The antibody Fv studied here covers a largely helical surface of a bacterial iron-only hydrogenase system regulator, together with an adjoining loop and strand. All structures and binding effects described come from computation rather than measurement.

Target sequence: MDSRVSVISIIIKDEEAAGTVNELLHEFRQYIVGRMGIPYRERKVSIISVVLDAPGDVTSSLSGKLGMIDGVSAKTLTAKM

Starting design: VH: QVQLQESGPGLVKPSETLSLTCSVSGGSVSDFSGTWIRQPPGKGLEWVGYILPSGDTEYNPSLKSRITISVAPSKNHFSLELTSMTAADTAVYYCARMSLRRGIWVSYWGQGTLVTVSS VL: DIVMTQSPVSLPVTPGEPASISCNSSQSLQLGGELIYLDWYLQKPGQSPKLMIYLASKRYFGVPDRFSGSGSGTDFTLKISRVEAEDVGVYYCMQLNQAPFTFGPGTRVDIK

Folding the sequences together gives this model.
């Protein structure tokens, strides 16, 4: 199974969803190369950028699961290799 | 409590486009994923697709590029368009909210609406 | 696509007796963690499906504790410890691990 590098951009509009996002990222932690988080109080959102090195089906599963959390939006960019 | 109700024509001619609307009450269509599922009479359930709060959609490949799912936030609706209808598309169509909130999966379905494709 | 299968196709039951329904996926629904995105639904005659079990083993609100779900990997089971008349209907498993989301073909539970 070929691994690919991806970036998932996560916007958390409902602060109560942050725990669910973090639990889900913890479940995928073996694939996470790095992450950066910005709590942006001005707009009452949190922004997380996560870099993955994972097979495509793993990345798609995480991205979809994040997107189905109430109050969370996620977009994925996958590097072509 | 979020409630969902499907509306649209019960009869569609072959080759025409089905348009269904899911009306949402007790919550905002912009806050959760909107899902369409269908069930041919006497048969099993088939996922049609969803639209996420991000605006992203995923569609069942078995229906190919015939599907469009969209949201109308001003009306608090989300919609299904299915082009080039055939007899095989005759089914009860359900809209649903399927989303995760604090570790609890929320899955509420509408009553369903029968769509018959008949010449 | 993940193909879901169920057995048996039809399960006639005597009230008060246990029932067991199997669901199998063509590939693992786990990604090395604990979360298994598998739902069980009951569709009673003339009604829309209702969520019974989520995440393979968690009962949804209002679902009696005689219902339990278990399993991991590719093998999942729904058990009813003591079947009641209100439990009649078609039970579907559904995977939500990856799109396209797919349902099992259903298991019809009837009173014999």

Numbering is sequential along each chain. Binder residues are marked VH or VL, and unmarked residues belong to the target.

In the starting design, the first reference, VH Y50, VH W105 and VL F101 gather around M68. The third VH loop reaches the acidic E16 and D70, VH D56 pairs with K75, and VL lies over E27, F28 and K65.

The first design combines VH G34R with VL L35K and is predicted to improve binding. The VL lysine keeps the leucine's contact with E27 and adds a salt bridge to E23, while VL Y37 gains a hydrogen bond to E27. A positive charge plausibly suits this acidic helix, although VH R34, which makes no lasting target contact, may also contribute. This design becomes the reference.

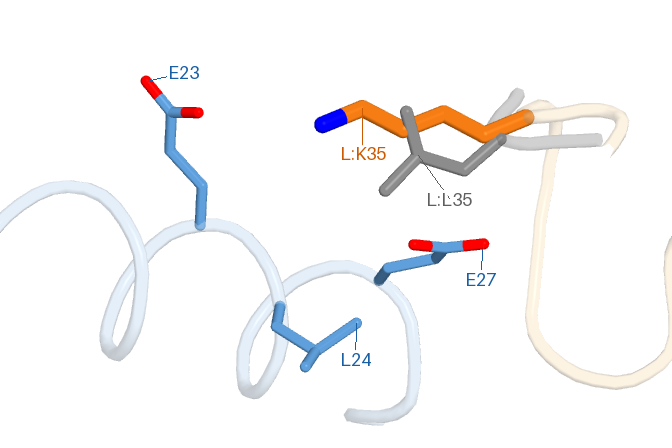
VL L35K beside E23, L24 and E27, with the old side chain gray, the new one orange and target residues blue. The close-ups each come from a single predicted structure, whose polar contacts are dashed; the description keeps to bonds found in a majority of the models.

Together, VH Y50W, VH W105Q and VL G32S are predicted to destabilize the complex severely. The new tryptophan reaches G64 as well as M68, and the serine hydrogen-bonds to E27, but the glutamine and VL F101 both lose M68. Disrupting the aromatic cover of this methionine probably outweighs the gains, and the reference stands.

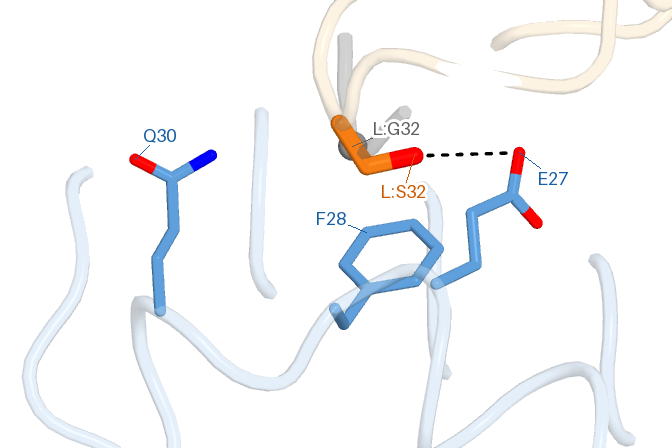
VL G32S with E27, F28 and Q30.

With VH Y50N, VH D56I and VH G103S, predicted binding is impaired. The asparagine only grazes M68, and the isoleucine rests against K75 without the aspartate's salt bridge. New hydrogen bonds from the serine to T20 and E23 apparently do not compensate, so none is kept.

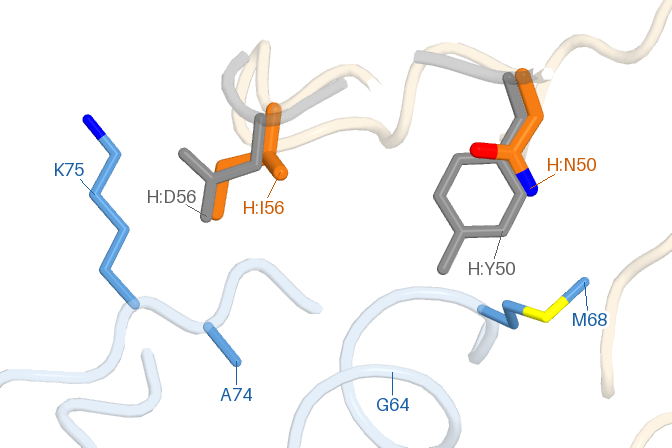
VH D56I and VH Y50N near G64, M68 and K75.

Pairing VH Y50G with VH R101K is predicted to impair binding greatly. Glycine gives up the tyrosine's contact with M68, whereas lysine, like the arginine before it, only brushes D70. The missing ring is the likelier cause, and the pair is dropped.

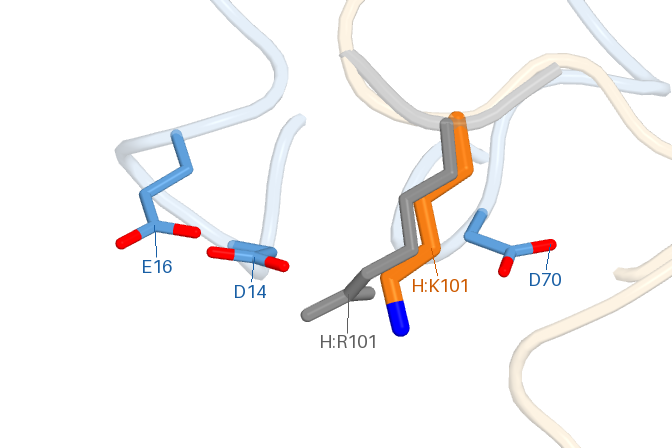
VH R101K near D14, E16 and D70.

A large predicted destabilization follows VH P53L, VH S54K and VL Y37N. The leucine gains contact with G71 and V72, but the lysine sits against the like-charged K75, which loses its salt bridge to VH D56. The short asparagine forfeits the tyrosine's hydrogen bond to E27 and most of its contact with K65. Either loss could matter, and the reference is unchanged.

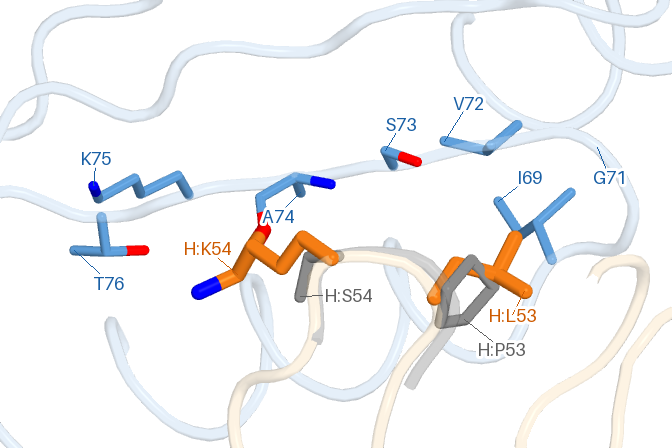
VH S54K and VH P53L beside G71, V72 and K75.

VH Y50L, VH D56I and VH R97L are predicted to destabilize the complex greatly and are set aside. The binder cannot be placed reliably, so its new contacts are unknown. The replacements do, however, remove an aromatic ring from M68 and the charged partners of K75 and D70.

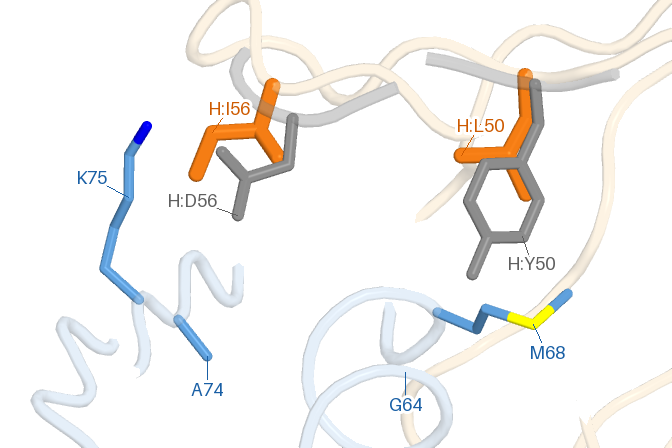
VH D56I and VH Y50L, laid onto the reference pose, near M68 and K75.

The design carrying VH F32I, VH L52I and VH D56S is predicted to impair binding heavily and is discarded. The isoleucines behave much like their predecessors, with VH I32 skimming D70 and VH I52 lying against G67. The serine gives up the K75 salt bridge, but the contacts hardly explain so large an effect.

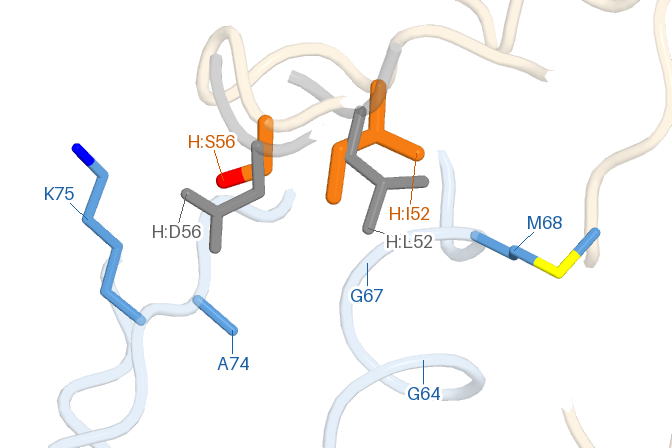
VH L52I and VH D56S with G67, M68 and K75.

VH F32K and VH S54D leave predicted binding essentially unchanged. The lysine makes fuller contact with D70 than the phenylalanine did, and the aspartate adds a salt bridge to the serine's contact with K75. Complementary charges bring no net gain here, perhaps because burying them costs hydration, and the reference remains.

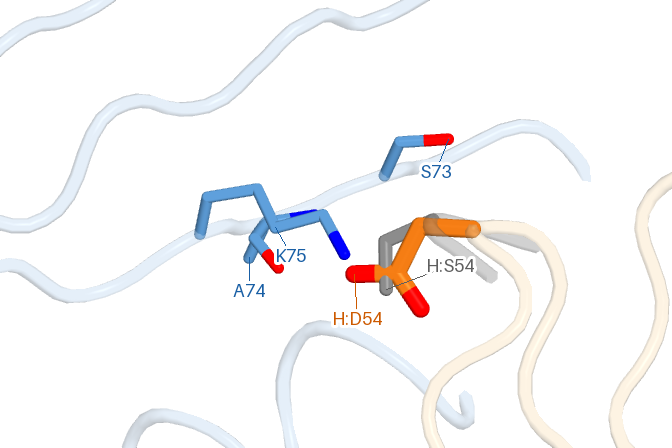
VH S54D beside S73, A74 and K75.

Combining VH R97F with VL L31Y is predicted to destabilize the complex. The tyrosine reaches further than leucine, meeting F28 and V58 and hydrogen-bonding to S61. D70, however, loses both its salt bridge to VH R97 and its hydrogen bond to VH S99. Depriving this carboxylate of partners probably costs more, and neither replacement is retained.

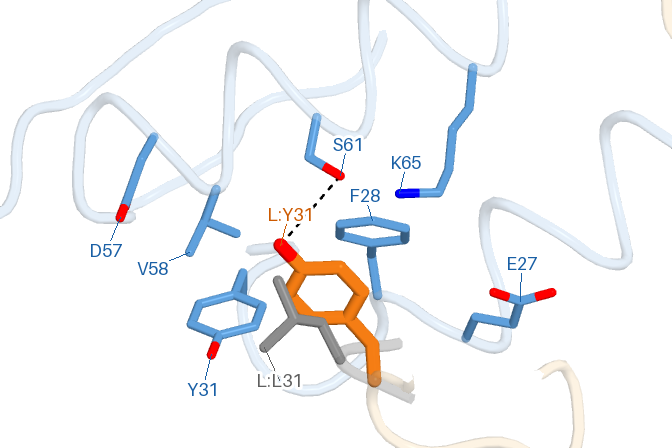
VL L31Y with F28, V58 and S61, the old binder laid onto the new pose.

VH S99K with VL Y37D is predicted to impair binding. The lysine trades a hydrogen bond to D70 for a salt bridge, and the aspartate pairs with K65 but loses the tyrosine's bond to E27. As with asparagine at VL 37, a short side chain may be unable to serve both helices. The reference is kept.

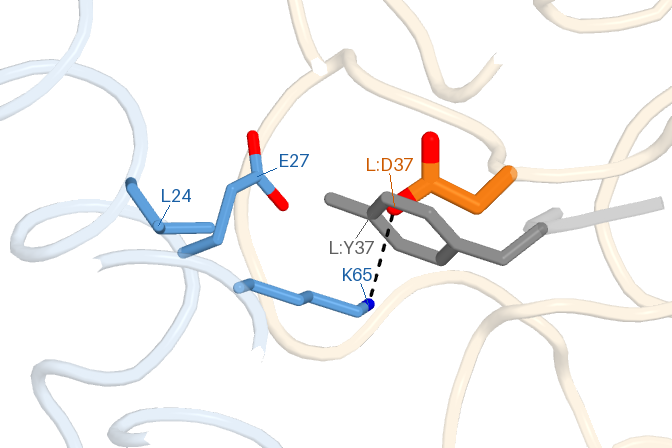
VL Y37D with L24, E27 and K65.

Introducing VH L100R and VL E34G is predicted to stabilize the complex. The arginine preserves the leucine's contacts with T20 and I69 and its backbone hydrogen bonds to M68 and D70, while the glycine, like the glutamate, scarcely meets E27. Direct contacts explain little, but both replacements make the binder more positive beside an acidic surface, which may help. This design is the new reference.

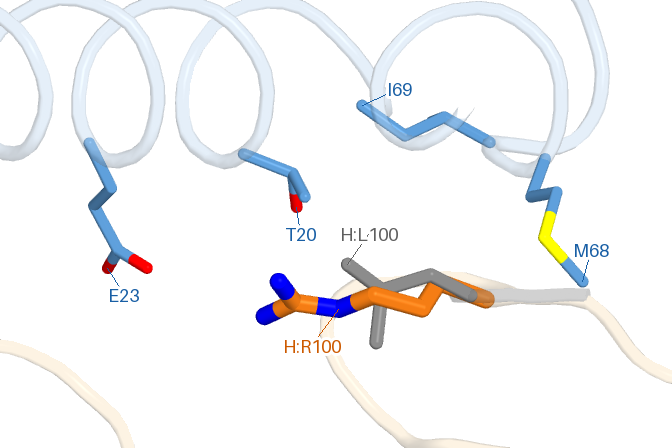
VH L100R among T20, E23, M68 and I69.

For VH S54R and VH R100I, the prediction is a severe destabilization. The binder shifts, and VH R54 leaves K75 for salt bridges with D14 and D70. The isoleucine touches M68 but lacks the backbone hydrogen bonds that both leucine and arginine made. Those bonds may help hold the binder in register, and the design is not adopted.

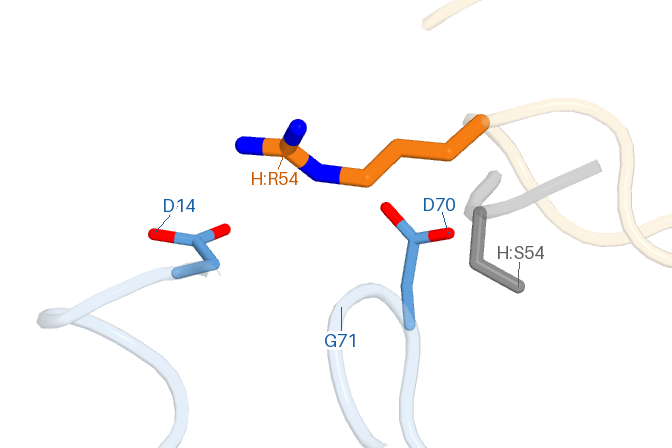
VH S54R with D14, D70 and G71, the old binder laid onto the new pose.

VH L52A and VH R101M are predicted to impair binding sharply and are not carried forward. No dependable placement emerges. Alanine shortens the side chain that covered G67 and methionine removes a charge near D70, but their effects cannot be separated.

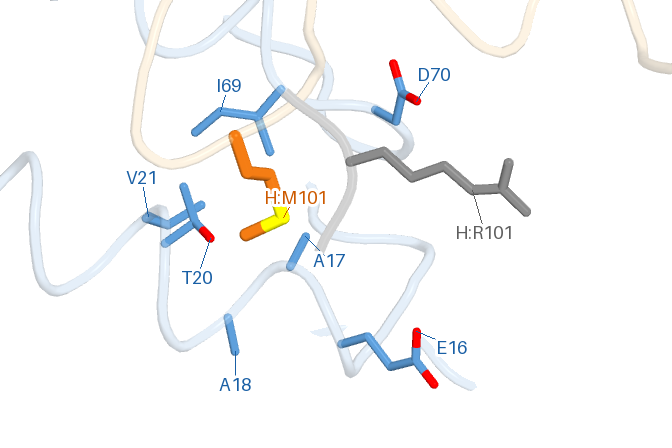
VH R101M, laid onto the reference pose, near E16, T20 and D70.

Making VH D56T and VH R102D has little net effect on predicted binding, so the reference stays. The threonine gives up the K75 salt bridge, and the aspartate turns a salt bridge with E16 into a close approach of like charges. Both pairings seem dispensable in this setting, though the contacts do not show why.

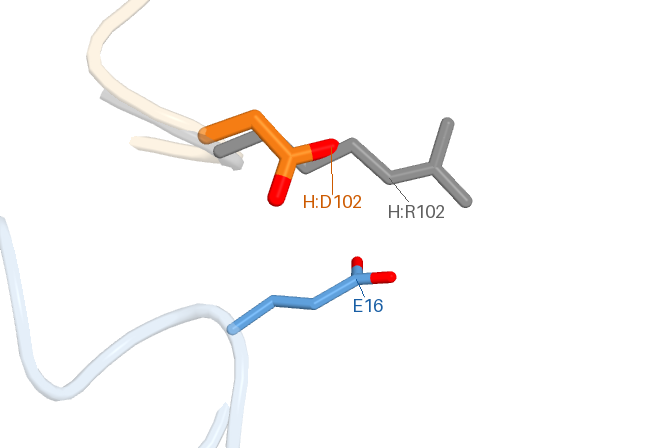
VH R102D beside E16.

VH P53I, VH D56T and VH R101K together are predicted to improve binding, and all are kept. Isoleucine settles against D70, where proline only skirted G67, V72 and S73, and VH S33 gains contact with M68. The threonine again gives up the K75 salt bridge, and the lysine remains at the fringe of D70. The isoleucine is a plausible but unisolated source of the gain. The tolerance of VH R101K here also points to VH Y50G as the cause of that earlier pair's loss.

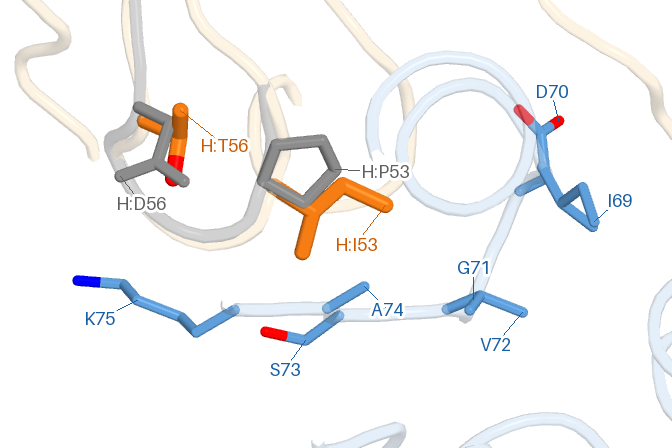
VH P53I and VH D56T with D70, V72, A74 and K75.

This design is the best overall, with far better predicted binding than the start and a confidently modelled interface. It carries VH G34R, VH P53I, VH D56T, VH L100R, VH R101K, VL E34G and VL L35K. In its structure, E23 forms a salt bridge with VH R100 rather than VL K35.

Final design: VH: QVQLQESGPGLVKPSETLSLTCSVSGGSVSDFSRTWIRQPPGKGLEWVGYILISGTTEYNPSLKSRITISVAPSKNHFSLELTSMTAADTAVYYCARMSRKRGIWVSYWGQGTLVTVSS VL: DIVMTQSPVSLPVTPGEPASISCNSSQSLQLGGGKIYLDWYLQKPGQSPKLMIYLASKRYFGVPDRFSGSGSGTDFTLKISRVEAEDVGVYYCMQLNQAPFTFGPGTRVDIK

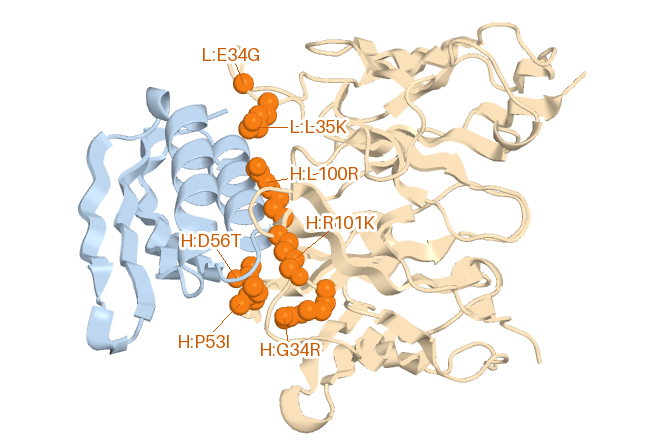
The final complex, with the target pale blue, the binder pale orange and side chains that differ from the start as orange spheres.

The predictions favor an aromatic enclosure for M68, formed by VH Y50, VH W105 and VL F101, with VH L52 over the neighboring G67. They favor arginine at VH 97 and serine at VH 99 for D70, and a residue at VH 100 that preserves the backbone bonds to M68 and D70. Tyrosine at VL 37 spans E27 and K65, while long basic side chains at VH 100 and VL 35 suit the acidic helix bearing E23. Salt bridges to K75 and E16 appear optional. Since replacements always come in combination, the cautions are inferences: avoid thinning the cover on M68, stripping D70 of its partners, shortening VL 37, or placing a basic residue at VH 54 beside K75.